A binder for this site on the TfoX N-terminal domain-containing protein from Actinomycetes faces two kinds of chemistry at once. Aromatic and aliphatic side chains form an oily patch across the strands and loops, while lysines and arginines line its edges. The problem is to cover that patch while accommodating charges that prefer to stay in water.

Target sequence: MTDRDRPGNQASLALLETLAARFSEDPLVESGTMFRSPGMKVGGKIFAFLGGGDRLIVKIPRHRAEAIIAAGEAEPVTMGTRTMKEWVAYPAVPDEPQETEQRWSRAVDEAYAYVKSLGSE

Starting binder, a helical miniprotein of 68 residues: SQADEFVRFLQKLVDLGYSEFEIVALMSDLLEEFVTEKVLTEIANKVGSPRNRRIFRRVLREVARRAQ

This is the structural model for those sequences.
Amino acid sequence: MTDRDRPGNQASLALLETLAARFSEDPLVESGTMFRSPGMKVGGKIFAFLGGGDRLIVKIPRHRAEAIIAAGEAEPVTMGTRTMKEWVAYPAVPDEPQETEQRWSRAVDEAYAYVKSLGSE
Amino acid sequence: SQADEFVRFLQKLVDLGYSEFEIVALMSDLLEEFVTEKVLTEIANKVGSPRNRRIFRRVLREVARRAQ
Repeated sequence: MTDRDRPGNQASLALLETLAARFSEDPLVESGTMFRSPGMKVGGKIFAFLGGGDRLIVKIPRHRAEAIIAAGEAEPVTMGTRTMKEWVAYPAVPDEPQETEQRWSRAVDEAYAYVKSLGSE
Repeated sequence: SQADEFVRFLQKLVDLGYSEFEIVALMSDLLEEFVTEKVLTEIANKVGSPRNRRIFRRVLREVARRAQ
């Protein structure tokens, strides 16, 4: 059972806010916590959001998702018996806020690039 | 069934407090894997609440957009 009903701890929410600010110059990027929906969109499509258990959930190409899950860098996103093909989860690294920031920063950058490329078509 | 799976996932995400945008994003990717007219009809018959029907229609619109 995921702990998605919690908005995540304050540190995880603050980190997501910091990462969102990095896209302030792209007018196609929207981010919001105003309706208890901490996520990031580009071109109206979500590419990253905070899941239960302080996990950053991002959309990336299938081959990348498979590779980073196999490498142990991210976890699969599962719904019952199914694993999502283009979504992965990056848990916060316990007691390692700098490492968490580095991993989540790379993850949002990759997801932004992917999802933005889908919208240009 | 795939329809039962879809309806359960939709309700689970709603109960866990995911936004409609997050639900549409995840569920569109899921539905695209198994969408057929039969599955869509079964989902339509099983989705009961107005909110879940609205979300389902948004998912269908997104999947249809991807198919062109």

All structures, and all judgments of whether a mutation strengthened, weakened or preserved binding, were computed rather than measured. Each candidate was made from the running best and compared with it.

## Candidate 1: L26I

Leu26, in the binder's second helix, rested against the target's Phe49, Met79 and Trp87. Its isomer isoleucine came out behind in the prediction. The variant could not be placed reliably on the target, but branching closer to the backbone may have suited this patch less well.

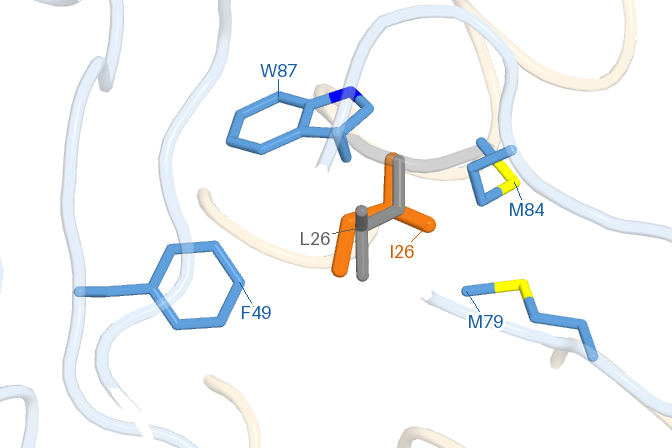
L26I laid onto the earlier design's pose, with the old side chain gray, the new one orange, and target residues Phe49, Met79, Met84 and Trp87 blue. The close-ups each come from a single predicted structure, whose polar contacts are dashed; some don't hold up in repeat predictions, and the text doesn't count them.

## Candidate 2: F9V

In the binder's first helix, Phe9 touched the target's loop residues Met79 and Gly80. With valine there, the modelled interaction got stronger, and F9V was carried forward. Val9 kept the Met79 contact, while binder Glu5 gained hydrogen bonds to the target's Thr81. The smaller side chain perhaps let the helix settle better against this loop.

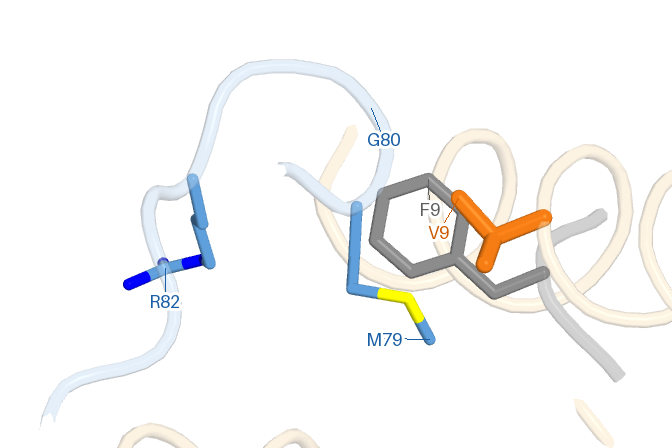
F9V beside target residues Met79, Gly80 and Arg82.

## Candidate 3: L26F

This mutation put an aromatic ring where binder Leu26 met the target's Phe49, Met79 and Trp87. It was computed to be strongly unfavorable. No dependable binding geometry emerged, so crowding by the larger ring is only a plausible explanation.

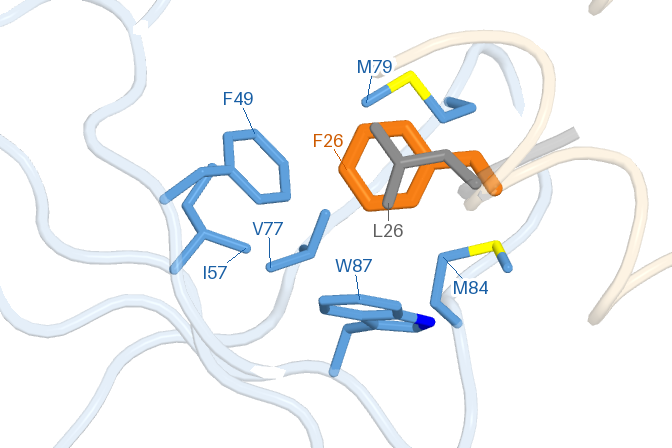
L26F among target residues including Phe49, Met79 and Trp87.

## Candidate 4: F21K

Phe21, in the binder's second helix, lay against the target's strand residues Lys41 and Ile46. Replacing it with lysine was predicted to be deleterious. Lys21 still touched both residues, but it brought a positive charge close to that of Lys41, and repulsion probably accounted for the loss.

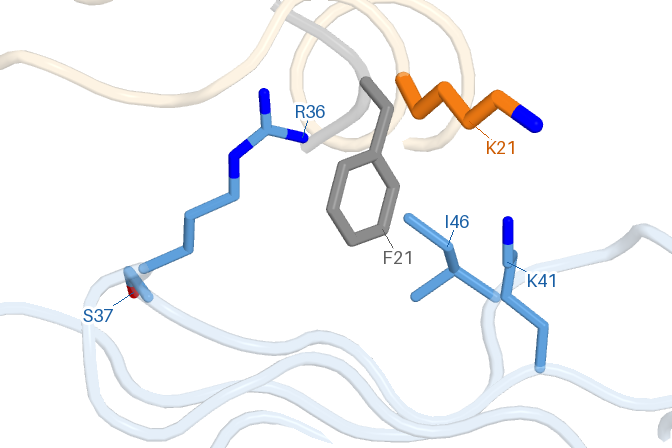
F21K with target residues Arg36, Ser37, Lys41 and Ile46.

## Candidate 5: D15P

Asp15 sat in the binder's first helix and had no lasting contact with the target. Proline at this position came out far behind in the prediction, and the complex could not be modelled with confidence. Proline lacks the backbone amide hydrogen that helices use for hydrogen bonding, so it likely disturbed the binder's own fold.

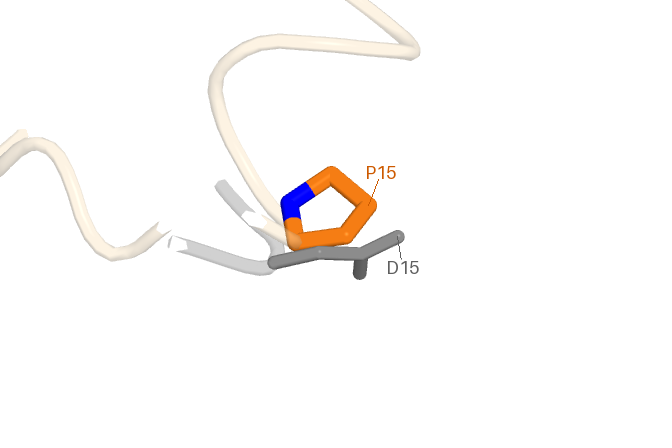
D15P, with no target residue close enough to be drawn.

## Candidate 6: E22Y

Glu22, in the binder's second helix, formed a salt bridge with the target's Arg6, hydrogen-bonded to Ser37 and touched Phe49. The modelled interaction got weaker with tyrosine. Tyr22 reached the target's Ile46 as well as Phe49 and hydrogen-bonded to the backbone of Ser37 and Gly39, but the salt bridge was gone. The new contacts may not have repaid the cost of fitting in a bulky ring and giving up that charge pair.

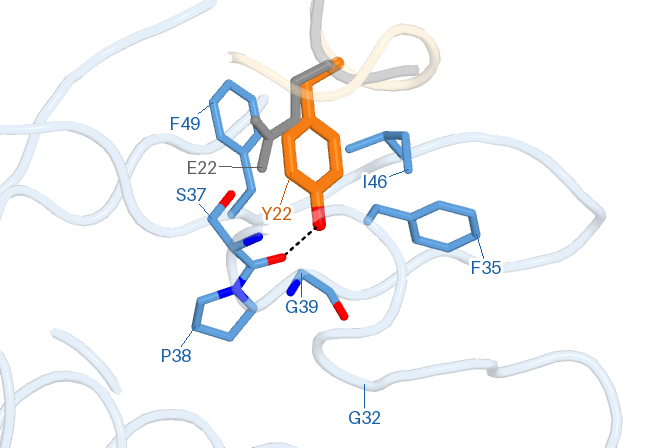
E22Y near target residues including Ser37, Gly39, Ile46 and Phe49.

## Candidate 7: D29W

Farther along the second helix, binder Asp29 made a salt bridge with the target's Lys59 and a hydrogen bond to Trp87, although it also lay near the like-charged Glu86. Tryptophan was predicted to be highly deleterious. Its placement was uncertain, but a large neutral ring could not reproduce the salt bridge and probably sacrificed the hydrogen bond too.

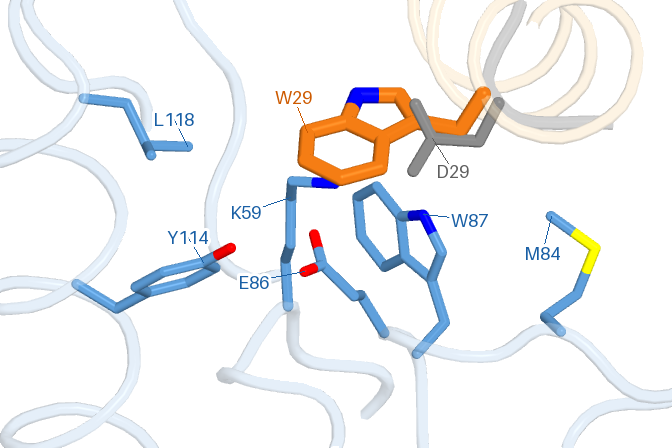
D29W laid onto the earlier design's pose, near target residues including Lys59, Glu86 and Trp87.

## Candidate 8: E22I

Here isoleucine replaced binder Glu22, the partner of the target's Arg6, Ser37 and Phe49. The mutation was computed to be favorable and joined F9V in the running best. Ile22 nestled against the target's Ser37, Ile46 and Phe49, and the backbone of binder Ser19 gained a hydrogen bond to Ser37. Both isoleucine and tyrosine gave up the salt bridge, which suggests that a compact hydrophobic shape was what made the trade worthwhile.

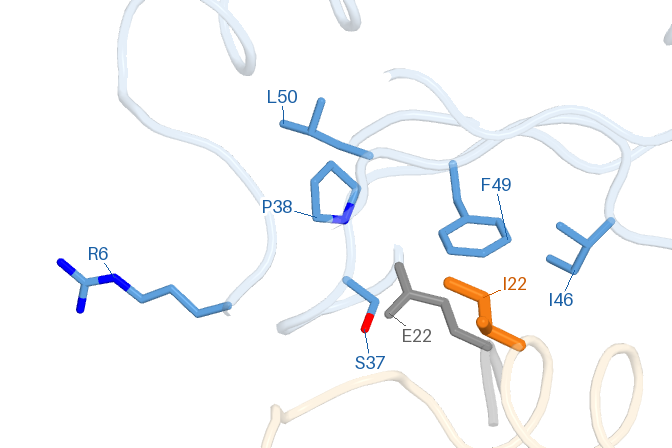
E22I with target residues including Arg6, Ser37, Ile46 and Phe49.

## Candidate 9: L26W

Binder Leu26, still seated against the target's Phe49, Met79 and Trp87, was exchanged for tryptophan. The modelled interaction got much weaker. There was no trustworthy arrangement to inspect, but the result fit the idea that this spot had too little room for an aromatic side chain.

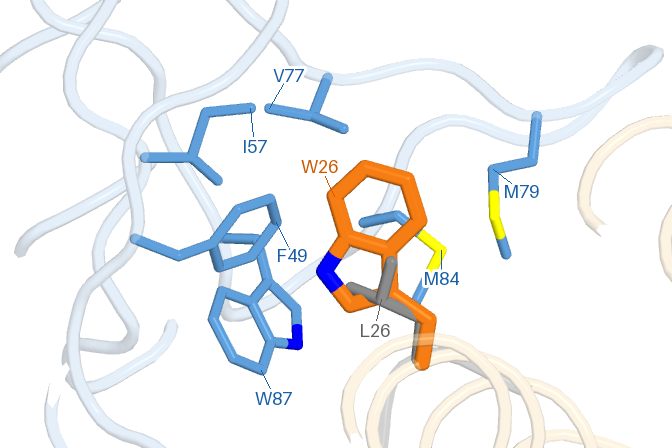
L26W amid target residues including Phe49, Val77, Met79 and Trp87.

## Candidate 10: S19T

Ser19, in the loop before the binder's second helix, hydrogen-bonded through its backbone to the target's Ser37. Threonine was predicted to be neutral, and serine stayed. Thr19 only grazed Ser37, and contacts elsewhere were both gained and lost. Either those shifts balanced out or the hydrogen bond had contributed little.

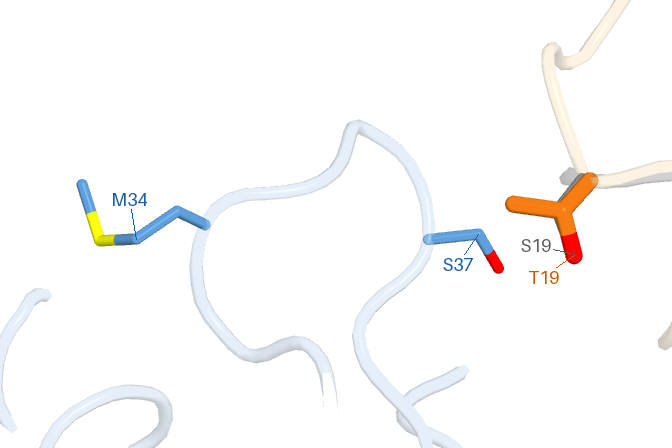
S19T beside target residues Met34 and Ser37.

## Candidate 11: L26F

Phenylalanine again replaced binder Leu26 against the target's Phe49, Met79 and Trp87, now with E22I present. It came out far behind in the prediction. This time the contacts could be read: Phe26 kept leucine's partners and also reached the target's Val77, while binder Phe6 and Tyr18 lost touch with the target's Arg82 and Pro7, respectively. The ring may have made room for itself by disturbing the fit elsewhere.

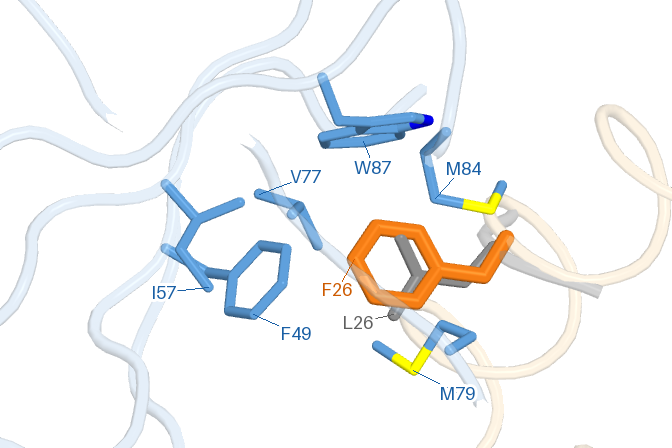
L26F with target residues including Phe49, Val77, Met79 and Trp87.

## Candidate 12: L16Q

Leu16, in the binder's first helix, leaned on the target's Asp5. Glutamine was predicted to be beneficial, so L16Q entered the running best. Gln16 made only a glancing contact with the target's Arg36, and binder Ala25 regained contact with the target's Trp87. A polar amide may have suited these charged surroundings better than leucine, though the contacts did not clearly explain the gain.

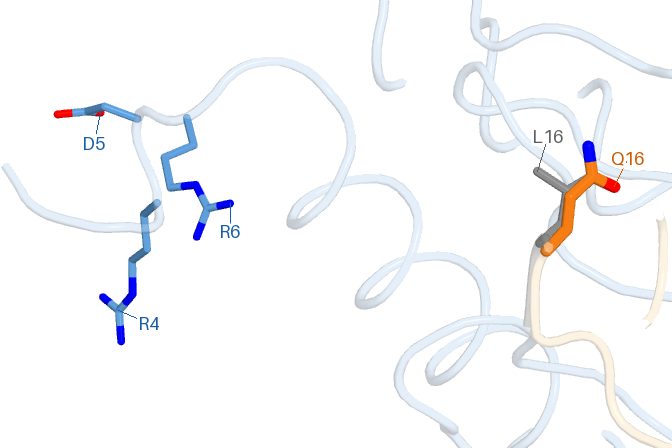
L16Q near target residues Arg4, Asp5 and Arg6.

## Candidate 13: Y18A

The binder's loop residue Tyr18 lay against the target's Ser37 and Phe49. Trimming it to alanine was computed to be very unfavorable. Ala18 scarcely reached Ser37 and lost Phe49 altogether, presumably leaving part of the oily patch uncovered.

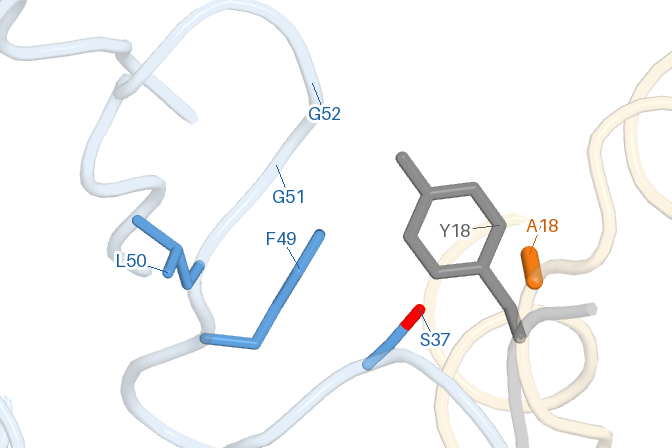
Y18A with target residues Ser37, Phe49, Leu50, Gly51 and Gly52.

## Candidate 14: E62A

Glu62, in the binder's fourth helix, formed a salt bridge with the target's Lys45. Alanine left the modelled interaction about the same and was not kept. The bridge disappeared, but so did a close approach between binder Arg65 and the same lysine. Lost attraction and relieved repulsion may have cancelled.

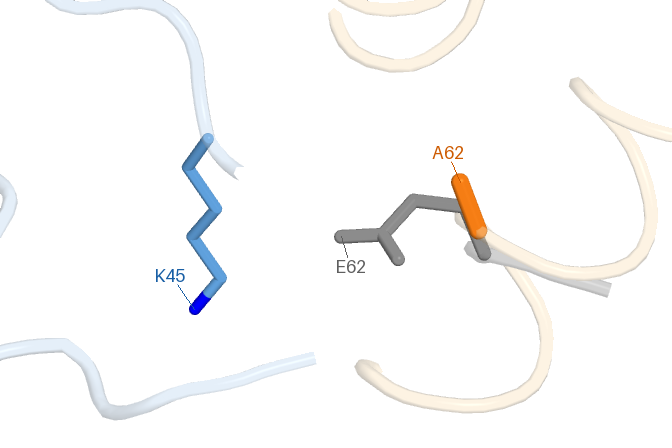
E62A beside target residue Lys45.

## Candidate 15: E5D

From the first helix, binder Glu5 hydrogen-bonded to the target's Thr81 and paired with Arg82. The shorter aspartate came out roughly level in the prediction, leaving the running best unchanged. It kept a hydrogen bond to the Thr81 side chain but lost the backbone bond and the salt bridge, which suggests that neither was essential.

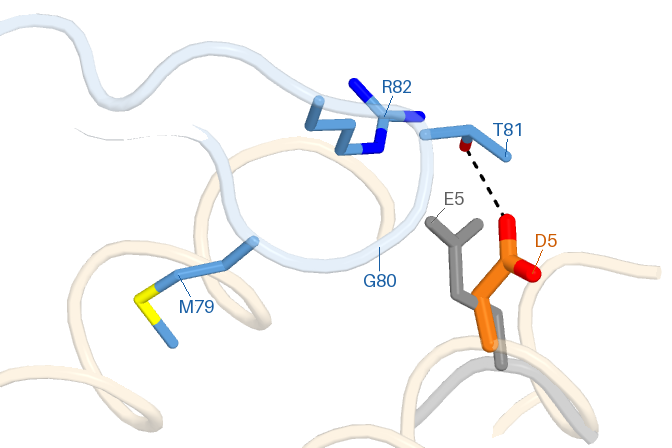
E5D alongside target residues Met79, Gly80, Thr81 and Arg82.

## Candidate 16: Y18Q

Glutamine took the place of binder Tyr18, whose side chain met the target's Ser37 and Phe49. The modelled interaction became far weaker. Gln18 hydrogen-bonded to Ser37, but the Phe49 contact vanished, as did binder Ser19's bond to Ser37. Together with the alanine result, this pointed to the ring's contact with Phe49 as tyrosine's likely contribution.

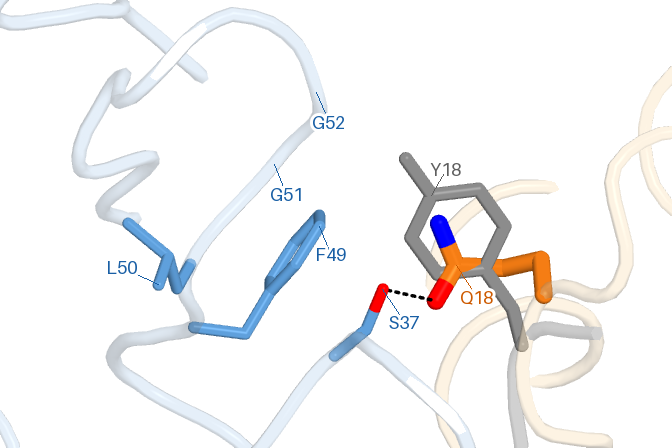
Y18Q near target residues including Ser37, Phe49 and Gly52.

## Candidate 17: F21D

This mutation placed aspartate where binder Phe21 touched the target's Lys41 and Ile46. It came out ahead in the prediction and was kept. Asp21 retained both neighbors and formed a salt bridge with Lys41, while binder Ala25 gained contact with Ile46. Since lysine had the opposite effect here, charge complementarity was the likely reason.

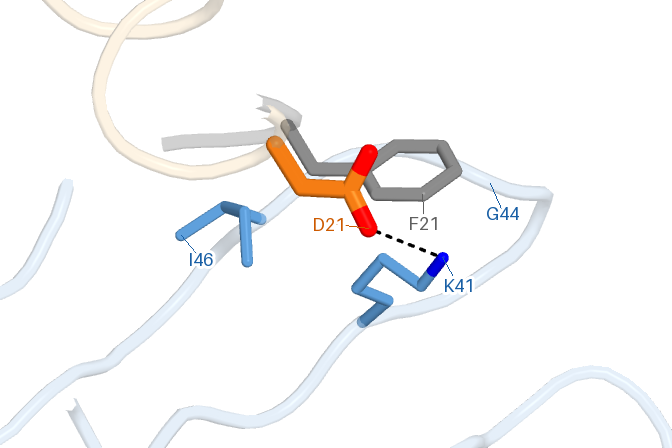
F21D with target residues Lys41, Gly44 and Ile46.

## What the predictions favor

The best design was candidate 17, which combined F9V, L16Q, F21D and E22I. It came out far ahead of the start in the prediction, with a confidently modelled interface.

Final sequence: SQADEFVRVLQKLVDQGYSEDIIVALMSDLLEEFVTEKVLTEIANKVGSPRNRRIFRRVLREVARRAQ

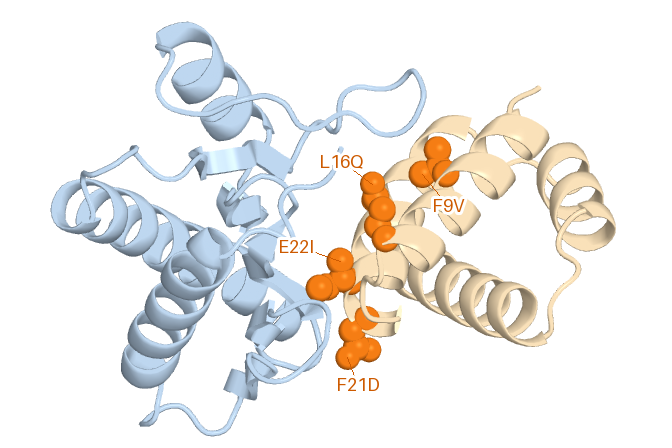
The whole final complex, with the target pale blue, the binder pale orange, and side chains that differ from the start as orange spheres.

The predictions favor a closely fitted hydrophobic center built from the binder's second helix and the loop before it. That means an aromatic Tyr18 against the target's Phe49, a compact Ile22 against its Ile46 and Phe49, and Leu26 against its Phe49, Met79 and Trp87. On the binder's first helix, they prefer a small hydrophobic Val9 beside the target's Met79 and a polar Gln16.

Around that center, they favor acids facing particular target lysines: Asp21 for Lys41, and Asp29 for Lys59, with a hydrogen bond to the target's Trp87. Not every salt bridge appears to matter, since binder positions 5 and 62 gave theirs up with little computed effect.

The changes to avoid in the binder, by these predictions, are aromatic bulk or isoleucine at position 26, tyrosine at 22, a positive charge at 21, tryptophan at 29, loss of the ring at 18, and proline within the helix at 15.